The target was an HTH marR-type domain-containing protein.

Target sequence: MTTRAPADHASAPSQVPGTRPRLTGTGTSTGAGTVTGTAALAGERGPAPVPAAQARPSVLAGELRVAIGRSARRIRAERGEADLSEAQFGVLAALTAVGPMTPGALAEREHVRPPSMTRTVNSLVELGLVVKTGHPTDGRQITVALTSAGEAEVRETRRRRDAWLTRRLATLTSDERVLLVRAAELLRRIAAQ

Starting nanobody (VHH) binder: EVQLVESGGGTVQPGGSLRLSCEVSGTDVSRSAAGWDRQAPGKQRELVATINRRGRILYADSVKGRFAISRDKDKNTVYLEMNNLKPEDTAVYYCDVAYKVPGTILSYQSWGQGTQVTVSS

This is the structural model for those sequences.
Amino acid sequence: MTTRAPADHASAPSQVPGTRPRLTGTGTSTGAGTVTGTAALAGERGPAPVPAAQARPSVLAGELRVAIGRSARRIRAERGEADLSEAQFGVLAALTAVGPMTPGALAEREHVRPPSMTRTVNSLVELGLVVKTGHPTDGRQITVALTSAGEAEVRETRRRRDAWLTRRLATLTSDERVLLVRAAELLRRIAAQ
Amino acid sequence: EVQLVESGGGTVQPGGSLRLSCEVSGTDVSRSAAGWDRQAPGKQRELVATINRRGRILYADSVKGRFAISRDKDKNTVYLEMNNLKPEDTAVYYCDVAYKVPGTILSYQSWGQGTQVTVSS
Repeated sequence: MTTRAPADHASAPSQVPGTRPRLTGTGTSTGAGTVTGTAALAGERGPAPVPAAQARPSVLAGELRVAIGRSARRIRAERGEADLSEAQFGVLAALTAVGPMTPGALAEREHVRPPSMTRTVNSLVELGLVVKTGHPTDGRQITVALTSAGEAEVRETRRRRDAWLTRRLATLTSDERVLLVRAAELLRRIAAQ
Repeated sequence: EVQLVESGGGTVQPGGSLRLSCEVSGTDVSRSAAGWDRQAPGKQRELVATINRRGRILYADSVKGRFAISRDKDKNTVYLEMNNLKPEDTAVYYCDVAYKVPGTILSYQSWGQGTQVTVSS
């Protein structure tokens, strides 16, 4: 009588045998990558109904965190030709949204420590993308403002990111894009709290 | 004290060309970021072209391929070559320079008085 417990049925079946089209590409990266640009044109059907359990807040939170994080990283990979760091672009974007700011206000808005913000601002001054001038109401303070070149860099980076995202959205169905409009509204609401 | 003097504007027919010049005094243009903006009557000022301190150039989409910005260290001058001009290019063109004040942490951006470009249809 063998008492060896079988390993549990721990391995789920790996995959349903594919009726899915195989992607064929000639490009591979070390560690295996797939070069594809055509699979999205195969006429994908709309999303399957979502089980109610997946909409529970505790379950949904993990899925959203991963999806949002990956999407944000991919969008940020589309940089302008200046190839600015996230910290550098964050300063330019803040100045675009708010106007001239002190380095202290920038550090607070960007959630970084003052010495890190000083280095970032100084690097942007060296690129000619911002200027540091006397504060309009306190001569001991410095105000950081965009130059024309800095404004151009923000516009170019945003144009590239939007162009990339537009191409990705064009691969979705009309119904899927409508869902994303609603999702974007909800995400703005959740983040505002 | 930085001063910028634009010249080279004028009236031209569609398809024509102009070269704008911006003579800079008080700072070294080769070590400065520079640019051109324009403002048509009743419209907001818009960026046309920029060149940063490291020489990276950006153009507005509306002028890309037709306009070229450059700096001349020997003449301390910023240029805008404008080719294949269109009536939509009619505006006052302003040069700007961003520069550092030597011996300080301060830096500024200065603009010229502008030069008129008119493209008559």

All structures and binding outcomes below were predicted by computation, and none was measured.

## Round 1: K100G

The binder's K100, in CDR3, lay against target V125 and formed a salt bridge with target E126. The K100G substitution sharply reduced predicted affinity relative to the starting sequence, which remained the working design. The variant could not be placed reliably on the target. Glycine has no side chain, so it probably gave up both the packing and the charge pairing.

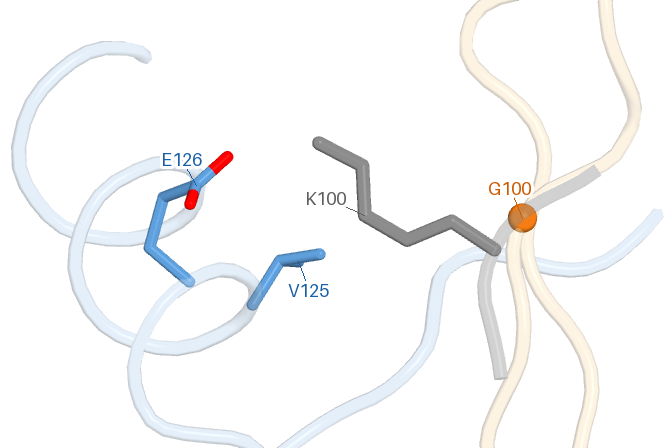
K100G beside target V125 and E126, with the old side chain in gray, the new residue in orange and the target's residues in blue. In every panel, a dashed line is a polar contact in that particular model; the text follows the consensus of the predictions, so the two can differ.

## Round 2: I105K

I105K put a charge in place of a CDR3 isoleucine that rested on target K132 and I142. Against the working design, the computed outcome was negative for binding. The lysine only grazed K132 and no longer reached I142, suggesting that a positive charge suited neither the like-charged neighbor nor the nonpolar one.

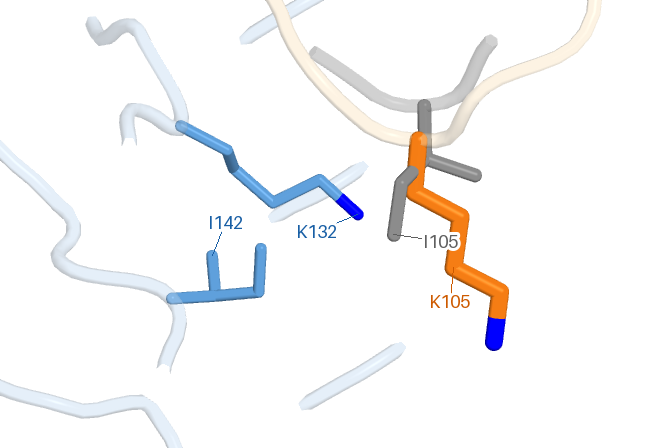
I105K with target K132 and I142.

## Round 3: Y108S

In CDR3, Y108 leaned on target T133. Compared with the working design, the Y108S variant ranked far lower for predicted binding. No dependable binding arrangement emerged. Serine kept a hydroxyl but lacked the ring, whose broad surface may have been what mattered.

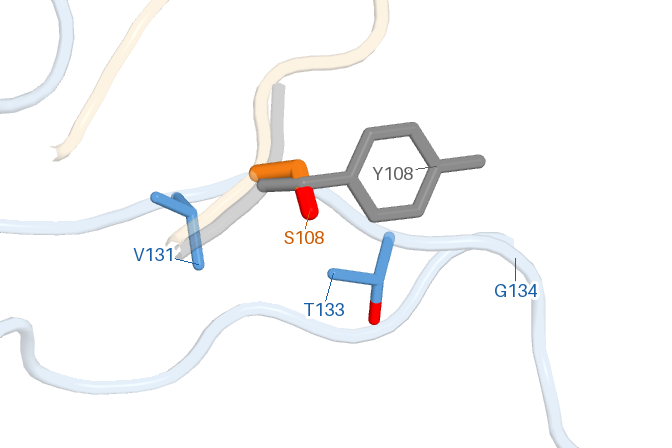
Y108S with target V131, T133 and G134.

## Round 4: T50I

T50I enlarged a CDR2 threonine that sat against S148, A149 and A152 on a target helix. The affinity prediction pointed down. Isoleucine touched target G128 instead, and binder R45 gained a backbone hydrogen bond with target R155. The bulkier side chain probably did not fit the close approach to the helix.

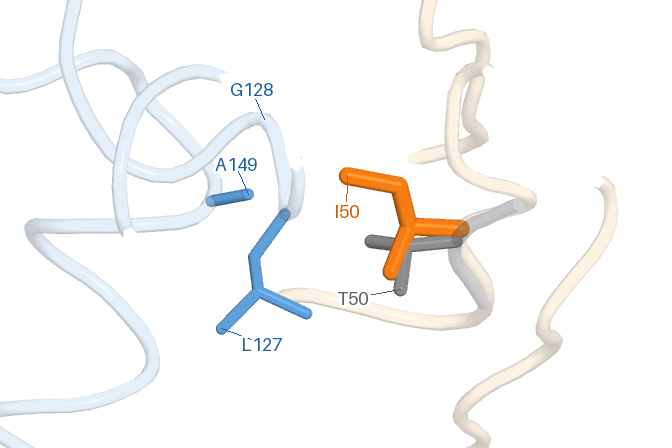
T50I with target L127, G128 and A149, the old binder overlaid on the new pose.

## Round 5: K100Q

K100Q swapped the lysine beside target V125 and E126 for a long, neutral side chain. With this mutation, the modelled complex appeared less stable than that of the working design. Glutamine made no lasting target contact, and a new salt bridge between binder D61 and target R159 apparently could not make up for the lost lysine.

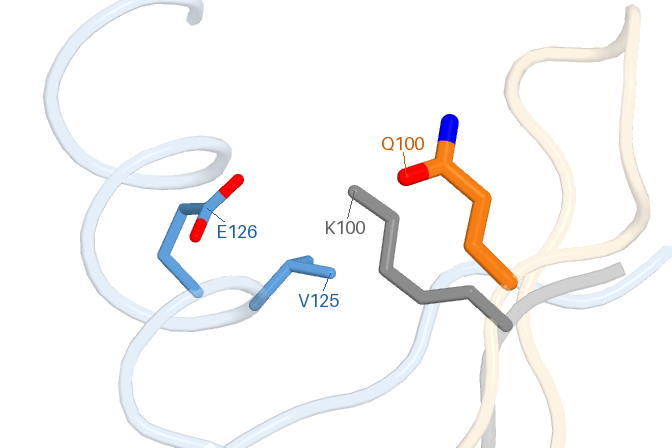
K100Q with target V125 and E126.

## Round 6: Y108V

Y108V replaced the ring lying on target T133 with a small, branched hydrophobe. The substitution greatly reduced expected affinity. The binder's position became uncertain, which suggested that hydrophobic character without the tyrosine's size and shape was not enough.

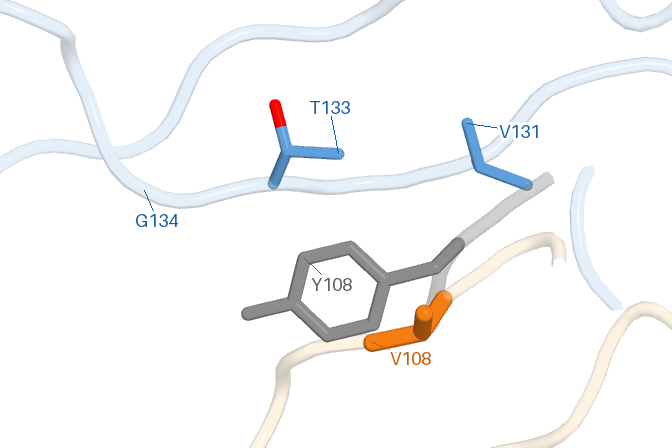
Y108V with target V131, T133 and G134.

## Round 7: Y108M

Y108M exchanged the same tyrosine, next to target T133, for a long, flexible hydrophobe. The computed effect on binding was negative, and the working design stayed unchanged. Again there was no trustworthy placement. The loss was milder than with serine or valine, perhaps because methionine supplied some of the ring's bulk.

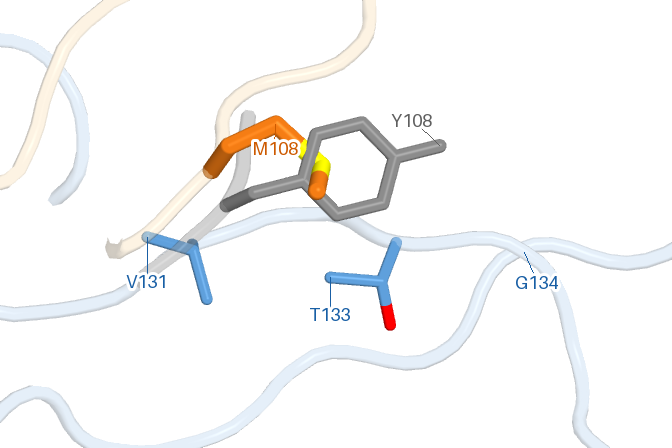
Y108M with target V131, T133 and G134.

## Round 8: R56N

In CDR2, R56 contacted target A82 and E153, forming a salt bridge with the latter. Set against the working design, the R56N variant ranked higher for predicted binding and was carried forward. Asparagine settled against E81 in a target loop. A short polar residue may have fitted this space well enough to outweigh the lost salt bridge.

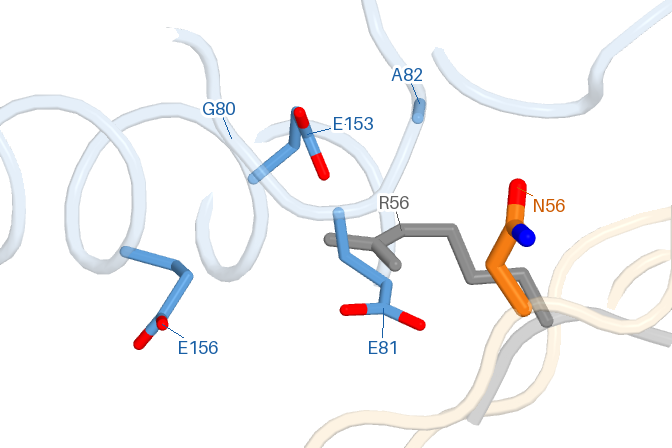
R56N with target E81, A82, E153 and E156.

## Round 9: S107Y

S107Y enlarged a CDR3 serine that touched target V131 and hydrogen-bonded to the backbone of target K132 through both its own backbone and its side chain. The affinity prediction fell steeply. No reliable complex was found; the ring probably crowded a spot where the two backbones needed to lie close.

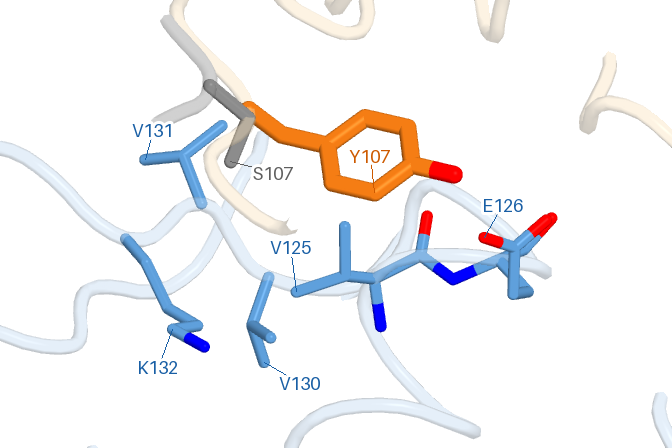
S107Y overlaid on the earlier design's pose, with target V125, V130, V131 and K132.

## Round 10: Q109Y

In CDR3, Q109 rested on target T147 and hydrogen-bonded to both the backbone and side chain of target S148. Carrying Q109Y, the modelled complex appeared far less stable than that of the working design. The variant had no convincing placement. A rigid ring was probably unable to reproduce the amide's hydrogen bonding at the start of the target helix.

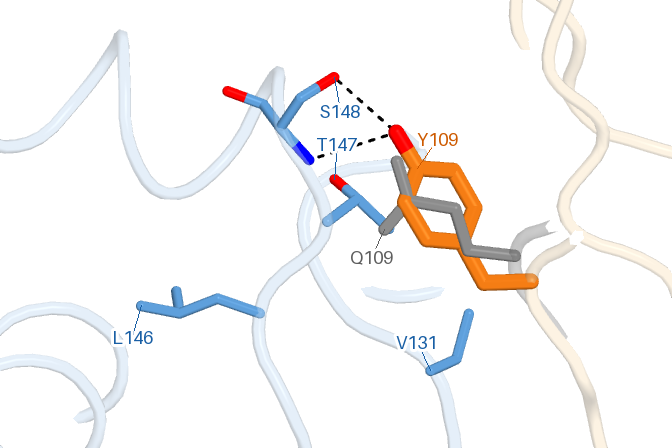
Q109Y with target V131, L146, T147 and S148.

## Round 11: S107N

S107N put an amide in place of the serine that lay on target V131 and bonded to the target K132 backbone. The substitution was roughly neutral for predicted affinity and was not kept. Asparagine preserved those contacts, reached target V125 and hydrogen-bonded to the target V130 backbone, while binder L106 met K132. These gains may have been offset, as binder K100 left V125 and binder Q109 lost its bond to the target S148 backbone.

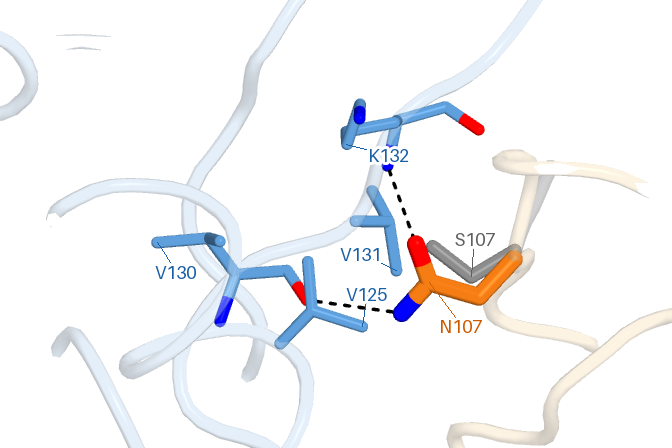
S107N with target V125, V130, V131 and K132.

## Round 12: I105W

I105W introduced a large aromatic residue where isoleucine touched target K132 and I142. The computed outcome was positive for binding, and the mutation joined R56N in the working design. Tryptophan packed against I142 alone, so the contacts did not readily explain the gain, although its broad ring may have covered that nonpolar residue better.

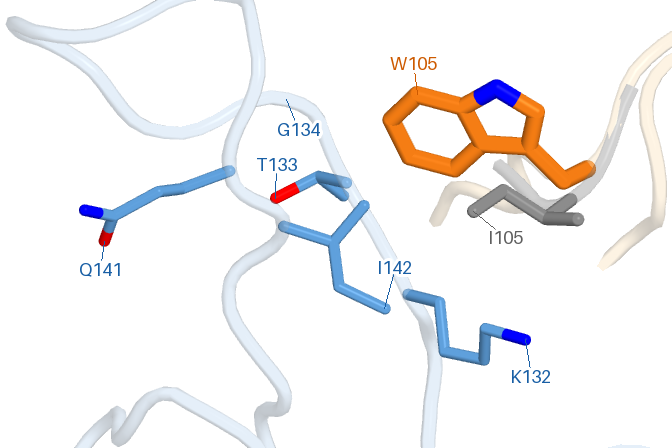
I105W with target K132, T133, G134, Q141 and I142.

## Round 13: N56R

N56R restored the original arginine in place of the asparagine lying against target E81, now with binder W105 present. The variant ranked far below the working design for predicted binding. Arginine merely brushed target E81 and A82, without recovering its salt bridge, and the binder shifted. Despite new polar contacts elsewhere, binder A33, L47 and T50 lost their packing with target G128, E151 and S148, respectively. The long side chain seemed hard to accommodate here.

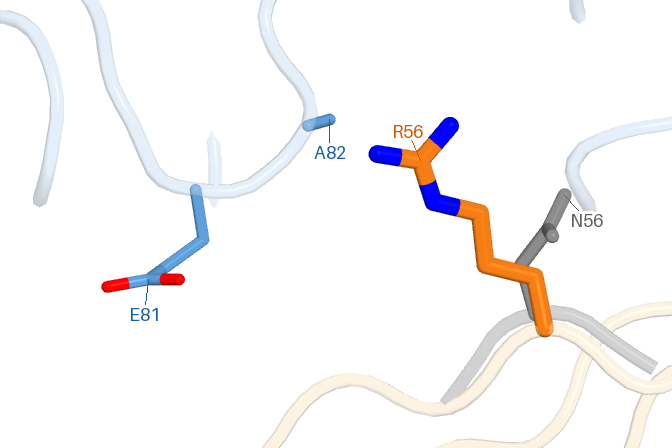
N56R with target E81 and A82, the old binder overlaid on the new pose.

## Round 14: K100N

K100N shortened and neutralized the lysine that lay along target V125 and E126 and paired with the glutamate's charge. The affinity prediction dropped sharply. Asparagine scarcely reached V125, probably lacking both the length and the charge that this position needed.

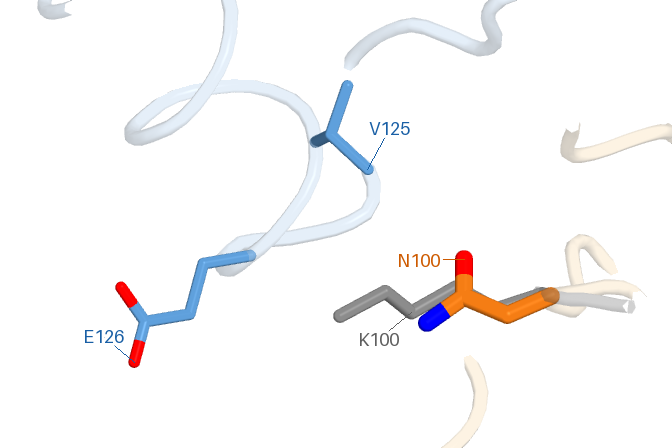
K100N with target V125 and E126.

## Round 15: N52Y

In CDR2, N52 made only glancing contact with target A82, L127, L129 and A149. With N52Y, the modelled complex looked much less stable than that of the working design. Tyrosine packed against target E81, A82 and L129 and hydrogen-bonded to target E153. However, binder L47 lost target E151, and binder T50 lost target S148 and A152. The ring may have made its contacts by prying the binder off the helix.

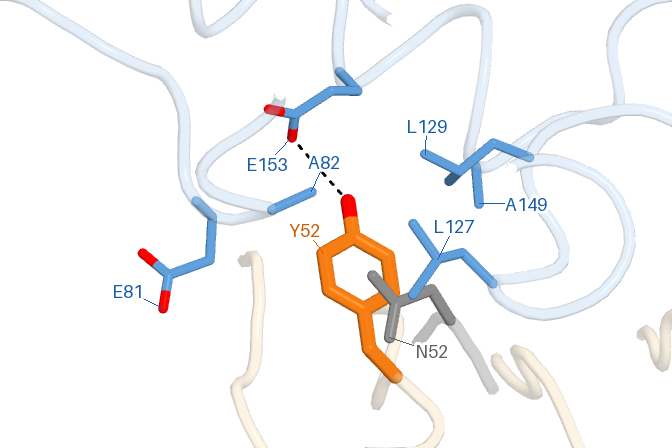
N52Y with target E81, A82, L127, L129, A149 and E153.

## Round 16: K100H

K100H placed an imidazole ring where lysine met target V125 and formed its salt bridge with target E126. The substitution greatly lowered predicted affinity. Histidine held no consistent contact, and binder L47 came away from target S148 and E151. Shorter than lysine and mostly uncharged at neutral pH, histidine was probably a poor partner for E126.

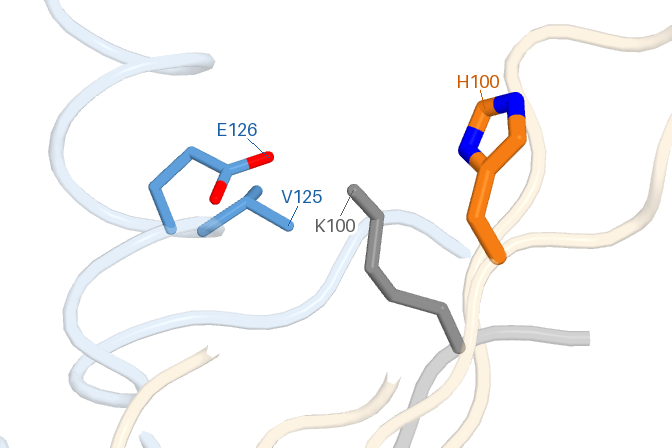
K100H with target V125 and E126.

## Round 17: T50G

T50G removed the side chain nestled against target S148, A149 and A152. Relative to the working design, the computed result was strongly negative for binding. Glycine kept no regular contact, and binder Q109 lost a hydrogen bond to S148 while binder D37 gained one. Together with T50I, this suggested that threonine's size and polarity closely matched the site.

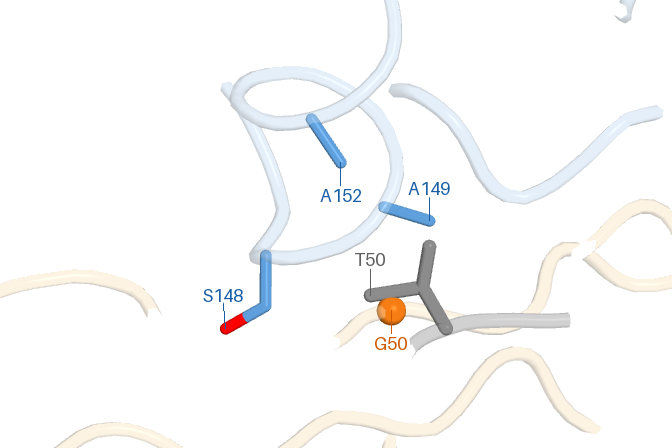
T50G with target S148, A149 and A152.

## Round 18: L58N

In CDR2, L58 lay against target E81, A152 and E156. Compared with the working design, the L58N variant ranked higher for predicted binding and was adopted. Asparagine retained that packing and added a hydrogen bond to target E153. Binder L47 also gained a backbone hydrogen bond with target R155, and binder W105 reached target K132 and T133. An amide of similar size probably suited these acidic surroundings better than leucine did.

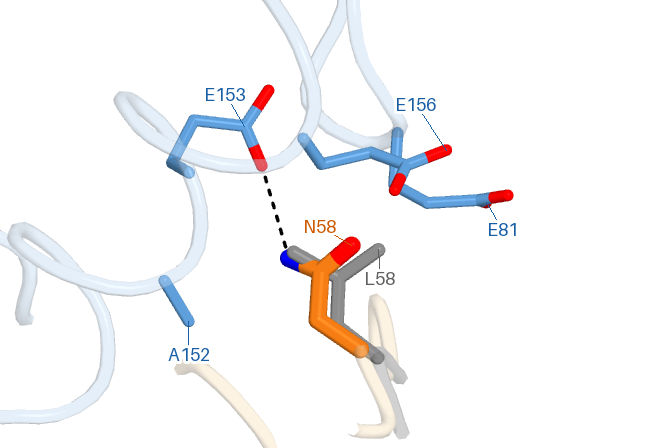
L58N with target E81, A152, E153 and E156.

## What the predictions favored

The best design carried R56N, L58N and I105W. It ranked far above the start for predicted binding, and its interface was modelled with confidence.

Final sequence: EVQLVESGGGTVQPGGSLRLSCEVSGTDVSRSAAGWDRQAPGKQRELVATINRRGNINYADSVKGRFAISRDKDKNTVYLEMNNLKPEDTAVYYCDVAYKVPGTWLSYQSWGQGTQVTVSS

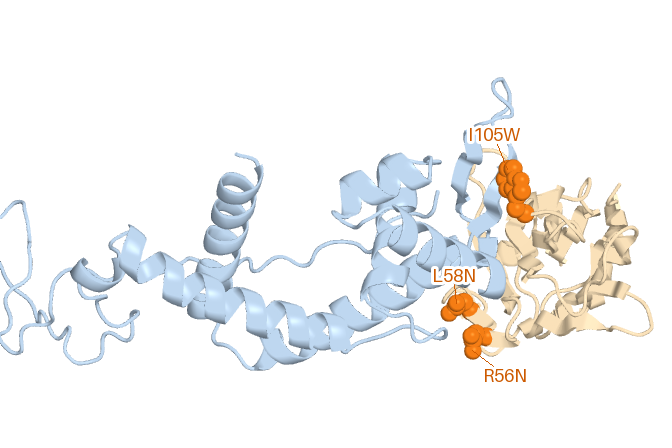
The final complex, with the target in pale blue, the binder in pale orange and the side chains that differ from the start as orange spheres.

In the binder's CDR3, the predictions favored a long, positive residue at 100 to pair with target E126, a large aromatic at 105 against target I142, and tyrosine at 108 on target T133. Position 107 accepted a small polar residue, serine or asparagine, that preserved backbone pairing with target K132. At 109, glutamine was preferred to tyrosine beside target S148.

In CDR2, they favored threonine at 50 against the target helix, a compact residue at 52, and short neutral amides at 56 and 58 near the acidic target residues E81, E153 and E156. Binder R53 on target E126 and L127, and binder L47 and D96 on the helix, also formed part of the modelled interface but were never varied.

The changes to avoid, by these predictions, were neutral residues at binder position 100, lysine at 105, loss of the ring at 108, glycine or isoleucine at 50, and bulky side chains at 52, 56, 107 or 109. New contacts tended to help only when the existing packing against the target helix survived.